# A minibinder against an Amycolatopsis DUF397 domain-containing protein

Target, a DUF397 domain-containing protein from Amycolatopsis: MTTSPPRFADHEFRKAARSEPKQNCVRVARRDGWVEVRDDKLQGRPEYATRALRLTEADFDDYQMAVREGRQQVGHSLETVRRDSDGMYVFRHRDVPSIELEFTFDEVNAFLDGVVKGEFDLSAYAAA

Starting binder, 72 residues: QLSRKERLEQRAELLEERIKEKAKGKGKSGKDDEDYIYALFLYNAARYALENDDLDKASRIMRRAASYLQNQ

Backbone model:
Amino acid sequence: MTTSPPRFADHEFRKAARSEPKQNCVRVARRDGWVEVRDDKLQGRPEYATRALRLTEADFDDYQMAVREGRQQVGHSLETVRRDSDGMYVFRHRDVPSIELEFTFDEVNAFLDGVVKGEFDLSAYAAA
Amino acid sequence: QLSRKERLEQRAELLEERIKEKAKGKGKSGKDDEDYIYALFLYNAARYALENDDLDKASRIMRRAASYLQNQ
């Protein structure tokens, strides 16, 4: 694993198959021990690349296993919380809390469906 | 007549709708934000168990999710 994240090309980002082609969604790229998470709603804005979450593949896979096993989150690198004021779901990195991605229930639900189906597993990126 | 797996899949669909309905309305404020996320994780863990044909596990997880939503 490299000590810094690679620069991901746009075509390396995947979304859940459950997301409609026109829907905004959680985008995930992974390679070389790193994962980057982006928000489709920010495409065409500077924030698309700068307001992105970067974490190790190990930390991302820990999150995926927590979802699959129904575990309560233990303050790991990637966290998902529901913001009570507006009901938005917030993804954030524990070590860089100034960067938050905001998603609707439907966007998160589609992403989690992809997690359950293995669509963001390393093998899914190799098969692409 | 539905198989056990098909009945559990229908239960999961109803659970998803219940979570979605609760996410639209005002929930309890403060520390209870974890309850919405945990219920959603439990729902997805049940779906994962169903895809792996572990029906007993799926049933247990869905029961826990329903109980968690009731205790809001």

The site combined a largely hydrophobic surface (target Tyr63, Val67, Tyr89, Phe105, Leu112 and Val116) with polar residues such as Arg18, Arg82, Asp84, Asn109 and Asp113. Binder helix 1 lay against target Phe105, while helix 2 ran from target Arg82 to Val116. All structures and binding effects described here came from prediction, not from laboratory measurement.

## Helix 2 near target Val116

The E34Q+Y48E variant showed essentially unchanged predicted binding relative to the starting design, which remained the current lead. Binder Tyr48 had rested on target Arg68 and Val116, whereas Glu48 lay against Val116 and Lys117. Position 34 made little contact in either form, and neither original side chain seemed essential.

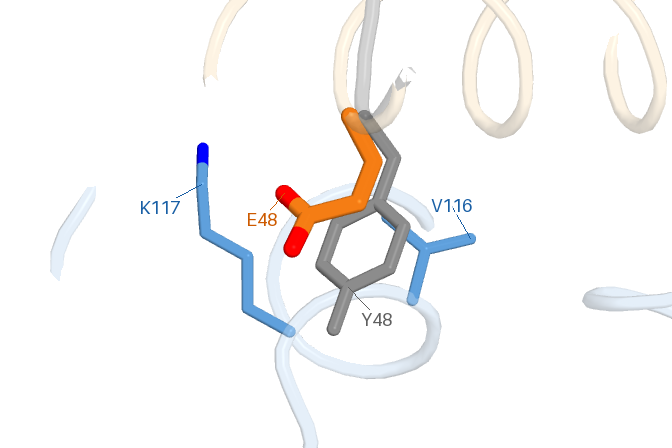
Y48E beside target Val116 and Lys117, with the old binder overlaid on the new pose, the old side chain gray, the new one orange and target residues blue. Here and below, any dashes link polar atoms that lie close in one sampled model; the description keeps to bonds found in a majority of the models.

With R47Y, predicted binding was severely compromised. Binder Arg47 had formed a salt bridge with target Asp113 and touched Val116, despite lying near the like charges of Arg18 and Lys117. Tyrosine held no stable contact, suggesting that the arginine's charge and reach outweighed that repulsion.

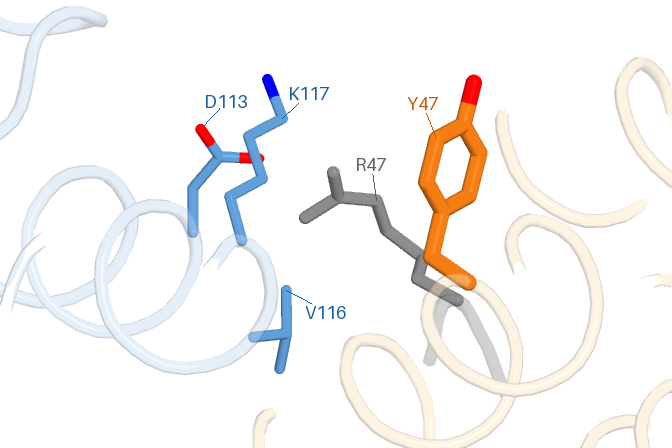
R47Y with target Asp113, Val116 and Lys117.

## Binder positions 16 and 44 and their surroundings

When E16D+G25Q+L42S was put into the binder, predicted affinity fell sharply. Binder Glu16 had paired with target Arg18 and hydrogen-bonded to Asn109, the Gly25 backbone had bonded to Arg82, and Leu42 had covered Gly70. The variant could not be placed reliably on the target, and the three changes could not be judged separately.

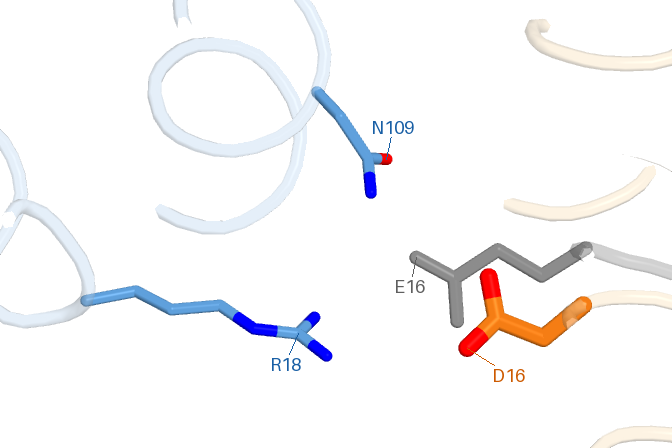
E16D with target Arg18 and Asn109.

Once the binder took on Y38L+N44S, its predicted engagement was roughly preserved, and the current lead stayed. Binder Leu38 gave up the tyrosine's contacts with target Arg71 and Gln72. Ser44 only grazed target Val67, Leu112 and Val116, where asparagine had sat snugly. New contacts from binder Phe41 to target Thr80 and Leu112 may have compensated.

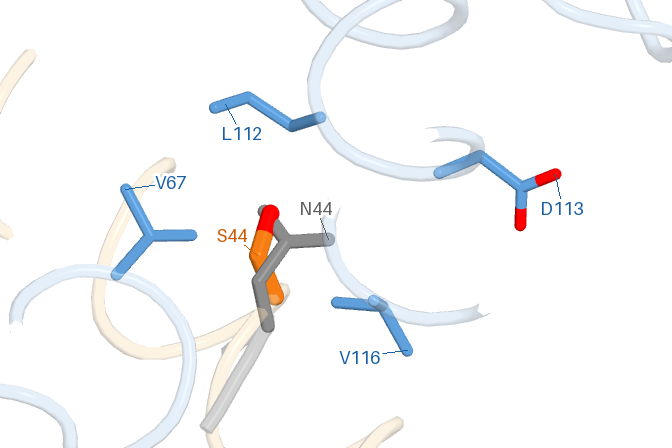
N44S with target Val67, Leu112, Asp113 and Val116.

Introduced alone into the current lead, E16D produced a large loss in predicted binding. Again no dependable pose emerged, so this change could by itself have accounted for the earlier triple variant's result. Aspartate keeps the charge but is one methylene shorter, which may have left its carboxylate poorly placed beside target Arg18 and Asn109.

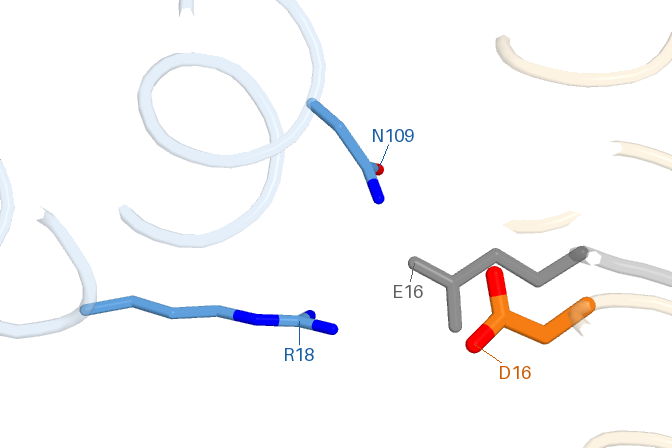
E16D with target Arg18 and Asn109.

According to the model, I19D+N44Y+R47I likely diminished binding. Binder Tyr44 hydrogen-bonded to target Asn109 and lay against Leu112, Asp113 and Val116. However, Asp19 lost the isoleucine's hydrophobic contact with target Phe105, and Ile47 could not pair with Asp113. The salt bridges from binder Glu16 and Lys20 also disappeared. Together these losses probably outweighed anything the tyrosine added.

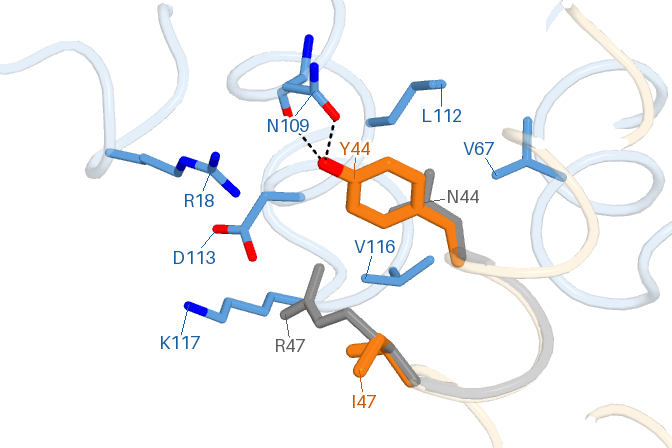
N44Y+R47I with target residues including Asn109, Leu112, Asp113 and Val116.

The G27E+N44R variant showed greatly reduced predicted binding and had no trustworthy pose. Binder Gly27 had skimmed target Asp84, so glutamate could have brought like charges together. Arginine at 44 may have suited the surface of target Val67, Leu112 and Val116 poorly. Either change could have been responsible.

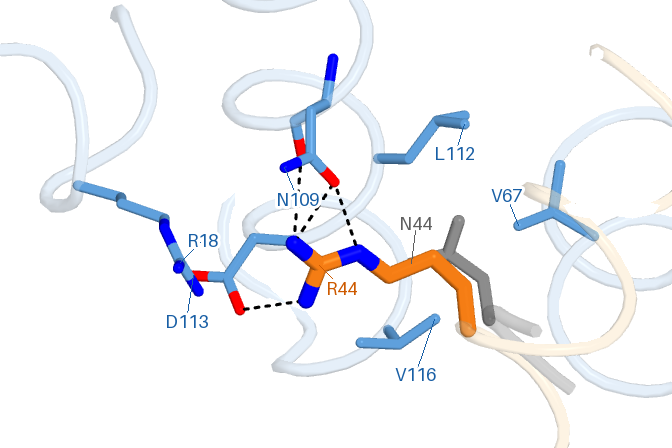
N44R with target residues including Val67, Asn109, Leu112 and Val116.

## The target's Gln72 loop and Arg82 strand

With Y68F, predicted binding improved, and this variant became the current lead. Binder Tyr68, in helix 3, had only brushed target Gln72, and phenylalanine made no lasting contact. The contacts did not explain the gain, though removing the hydroxyl might have affected the binder's own packing.

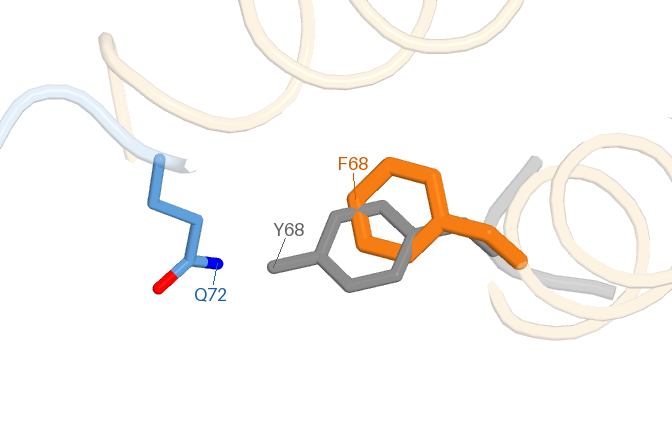
Y68F with target Gln72.

When D33E+L42K was put into the new lead, predicted affinity dropped steeply. Binder Asp33 had lain against target Val81 and Arg82, but the longer glutamate kept neither contact. Lys42 hydrogen-bonded to the backbone of target Gly70, which leucine had covered. The backbone bonds from binder Ala23 and Gly25 to target Arg82 were lost, as was the salt bridge from binder Lys20 to target Asp106, suggesting that helix 1 had shifted.

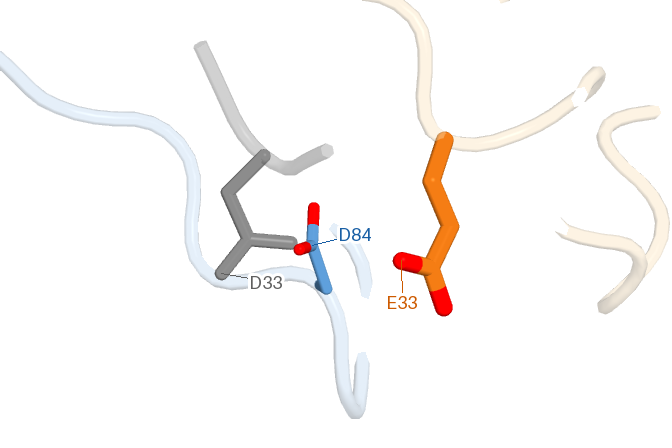
D33E with target Asp84, the old binder overlaid on the new pose.

Once the binder took on I37W, its predicted engagement was badly impaired. Tryptophan touched target Val81 and Arg82 in addition to the isoleucine's partners, Thr80 and Tyr89. Yet the same links to target Arg82 and Asp106 broke. The bulky ring probably pushed neighboring binder segments out of place, so more local contact did not mean a better fit.

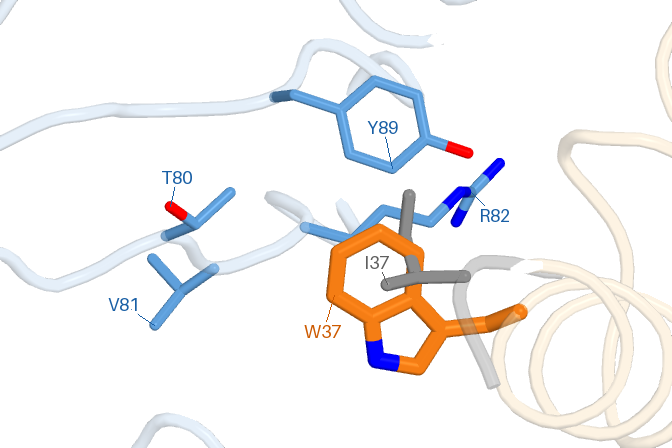
I37W with target Thr80, Val81, Arg82 and Tyr89, the old binder overlaid on the new pose.

## Around target Phe105, Asn109 and Leu112

Introduced into the current lead, N44L produced a major loss in predicted binding, with no convincing pose. Binder Asn44 had contacted target Leu112 and Val116, which might have seemed good partners for leucine. However, target Asn109 and Asp113 were also close, and the position may have needed a side chain capable of hydrogen bonding.

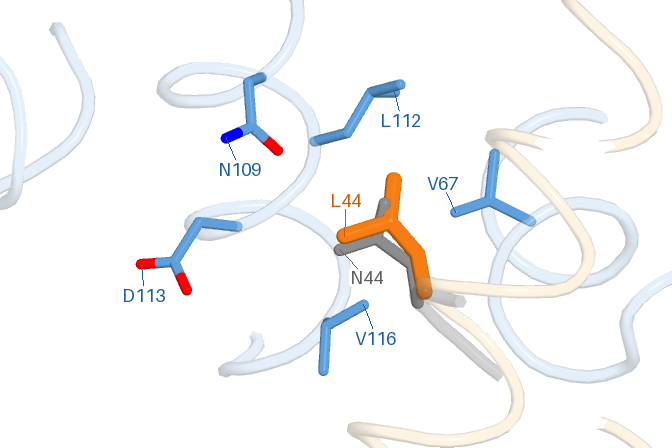
N44L with target Val67, Asn109, Leu112, Asp113 and Val116.

The model indicated that E16A likely had little effect on binding, and it was not carried forward. Alanine abandoned the bonds to target Arg18 and Asn109 and only grazed Phe105. Those bonds therefore looked dispensable. The loss with aspartate more plausibly reflected a misplaced charge or a weakened helix, since alanine and glutamate both favor helices more than aspartate does.

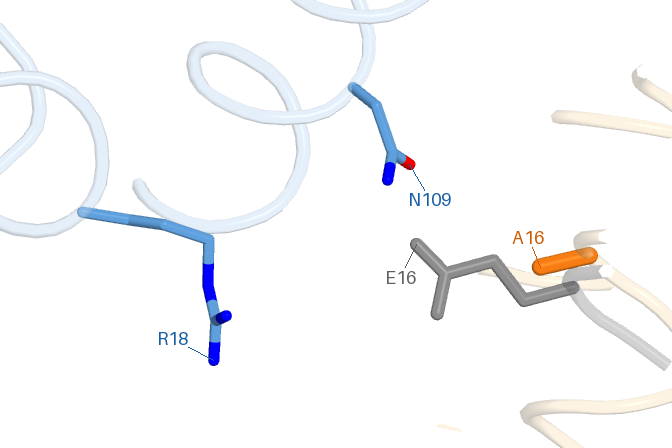
E16A with target Arg18 and Asn109.

The A23M variant showed about the same predicted binding, leaving the current lead in place. Like alanine, binder Met23 bonded through its backbone to target Arg82 and touched Phe105, and it also reached Tyr89. There was apparently room for a longer side chain, but little reward for it.

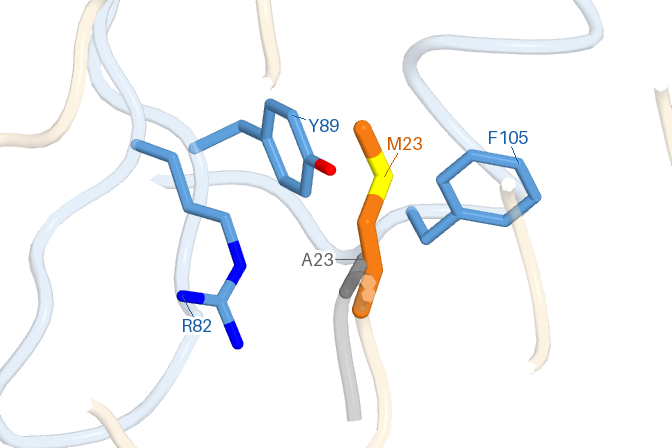
A23M with target Arg82, Tyr89 and Phe105.

With F41L, predicted binding was heavily compromised. The ring of binder Phe41 had spanned target Tyr63, Ala66, Val67, Gln73 and Leu112, while leucine reached only Val74 and Leu112. Hydrophobicity alone seemed insufficient on a surface that suited a broad, flat side chain.

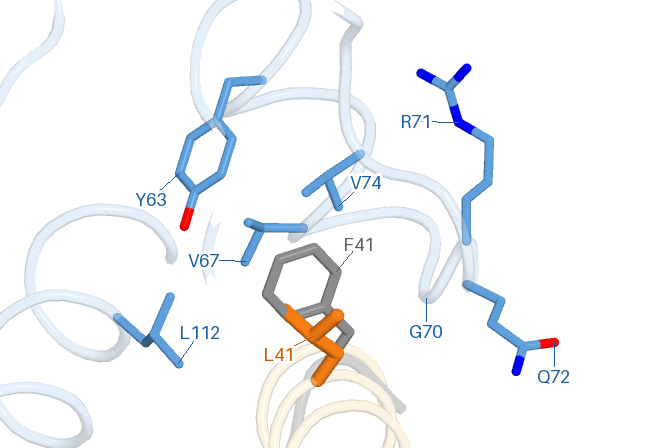
F41L with target residues including Tyr63, Val67, Val74 and Leu112.

When G30K+N44H was put into the binder, predicted affinity rose, making this variant the current lead. Binder His44 hydrogen-bonded to target Asn109 and fitted against Leu112 and Asp113, consistent with a partly polar site. Lys30 had no persistent contact, though replacing glycine may have steadied helix 2. Binder Asp33 gained a salt bridge to target Arg82 and Tyr38 a bond to the Gly70 backbone, while Phe41 lost contact with Tyr63 and Ala66. Neither change was tried alone.

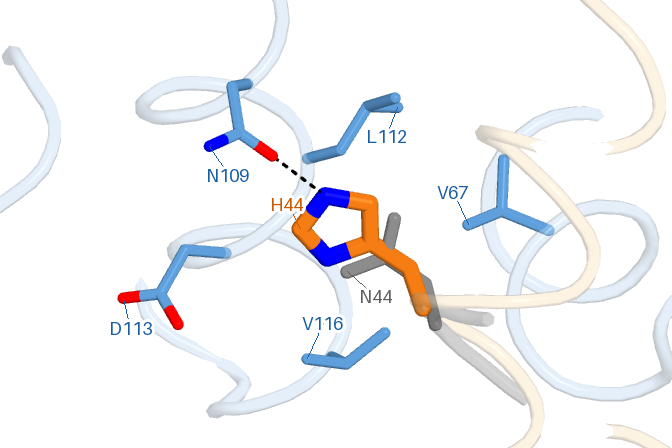
N44H with target Val67, Asn109, Leu112, Asp113 and Val116.

## Target Arg82 and Asp84

Once that lead took on A23S+D33N+I37L, its predicted engagement was enhanced, and all three changes were kept. Binder Ser23 retained the backbone bond to target Arg82 and added another hydrogen bond to it. Asp33 had paired with target Arg82 but sat near the like-charged Asp84, whereas neutral Asn33 hydrogen-bonded to both. Leu37 extended the isoleucine's contacts to target Val81 and Arg82 without tryptophan's bulk, although the bond from binder Gly25 to Arg82 was lost. The gain could not be assigned to any one change.

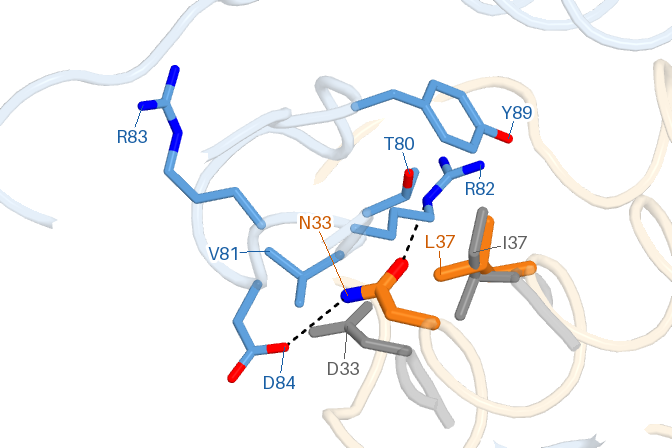
D33N+I37L with target residues including Thr80, Arg82, Asp84 and Tyr89.

## The resulting design

The best design carried A23S+G30K+D33N+I37L+N44H+Y68F. It was predicted to bind far better than the starting binder, with a confidently modelled interface.

Final binder: QLSRKERLEQRAELLEERIKEKSKGKGKSKKDNEDYLYALFLYHAARYALENDDLDKASRIMRRAASFLQNQ

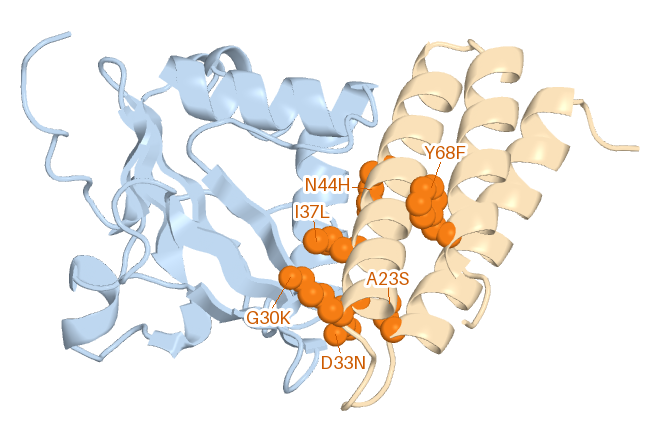
The whole final complex, with the target pale blue, the binder pale orange and side chains that differ from the start as orange spheres.

## What the target wants from a binder

The predictions favored a hydrophobic center: phenylalanine at binder position 41 against target Val67 and Leu112, and a medium aliphatic residue at 37 against Thr80 and Tyr89. Binder Ile19 and Leu40 covered target Phe105, and Lys20 paired with Asp106.

Around that center, they favored polar side chains of suitable size, although the evidence came from combined changes. These were histidine at 44 beside target Asn109, serine at 23 beside Arg82, and asparagine at 33 between Arg82 and Asp84. Arginine was preferred to tyrosine at 47, though it held no steady contact in the final complex, and phenylalanine was preferred at 68 for unclear reasons. Binder positions 34, 38 and 48 appeared more forgiving.

The predictions argued against aspartate at 16, tryptophan at 37, leucine at 41 or 44, and tyrosine at 47. They also disfavored variants that broke the links to target Arg82 and Asp106 together.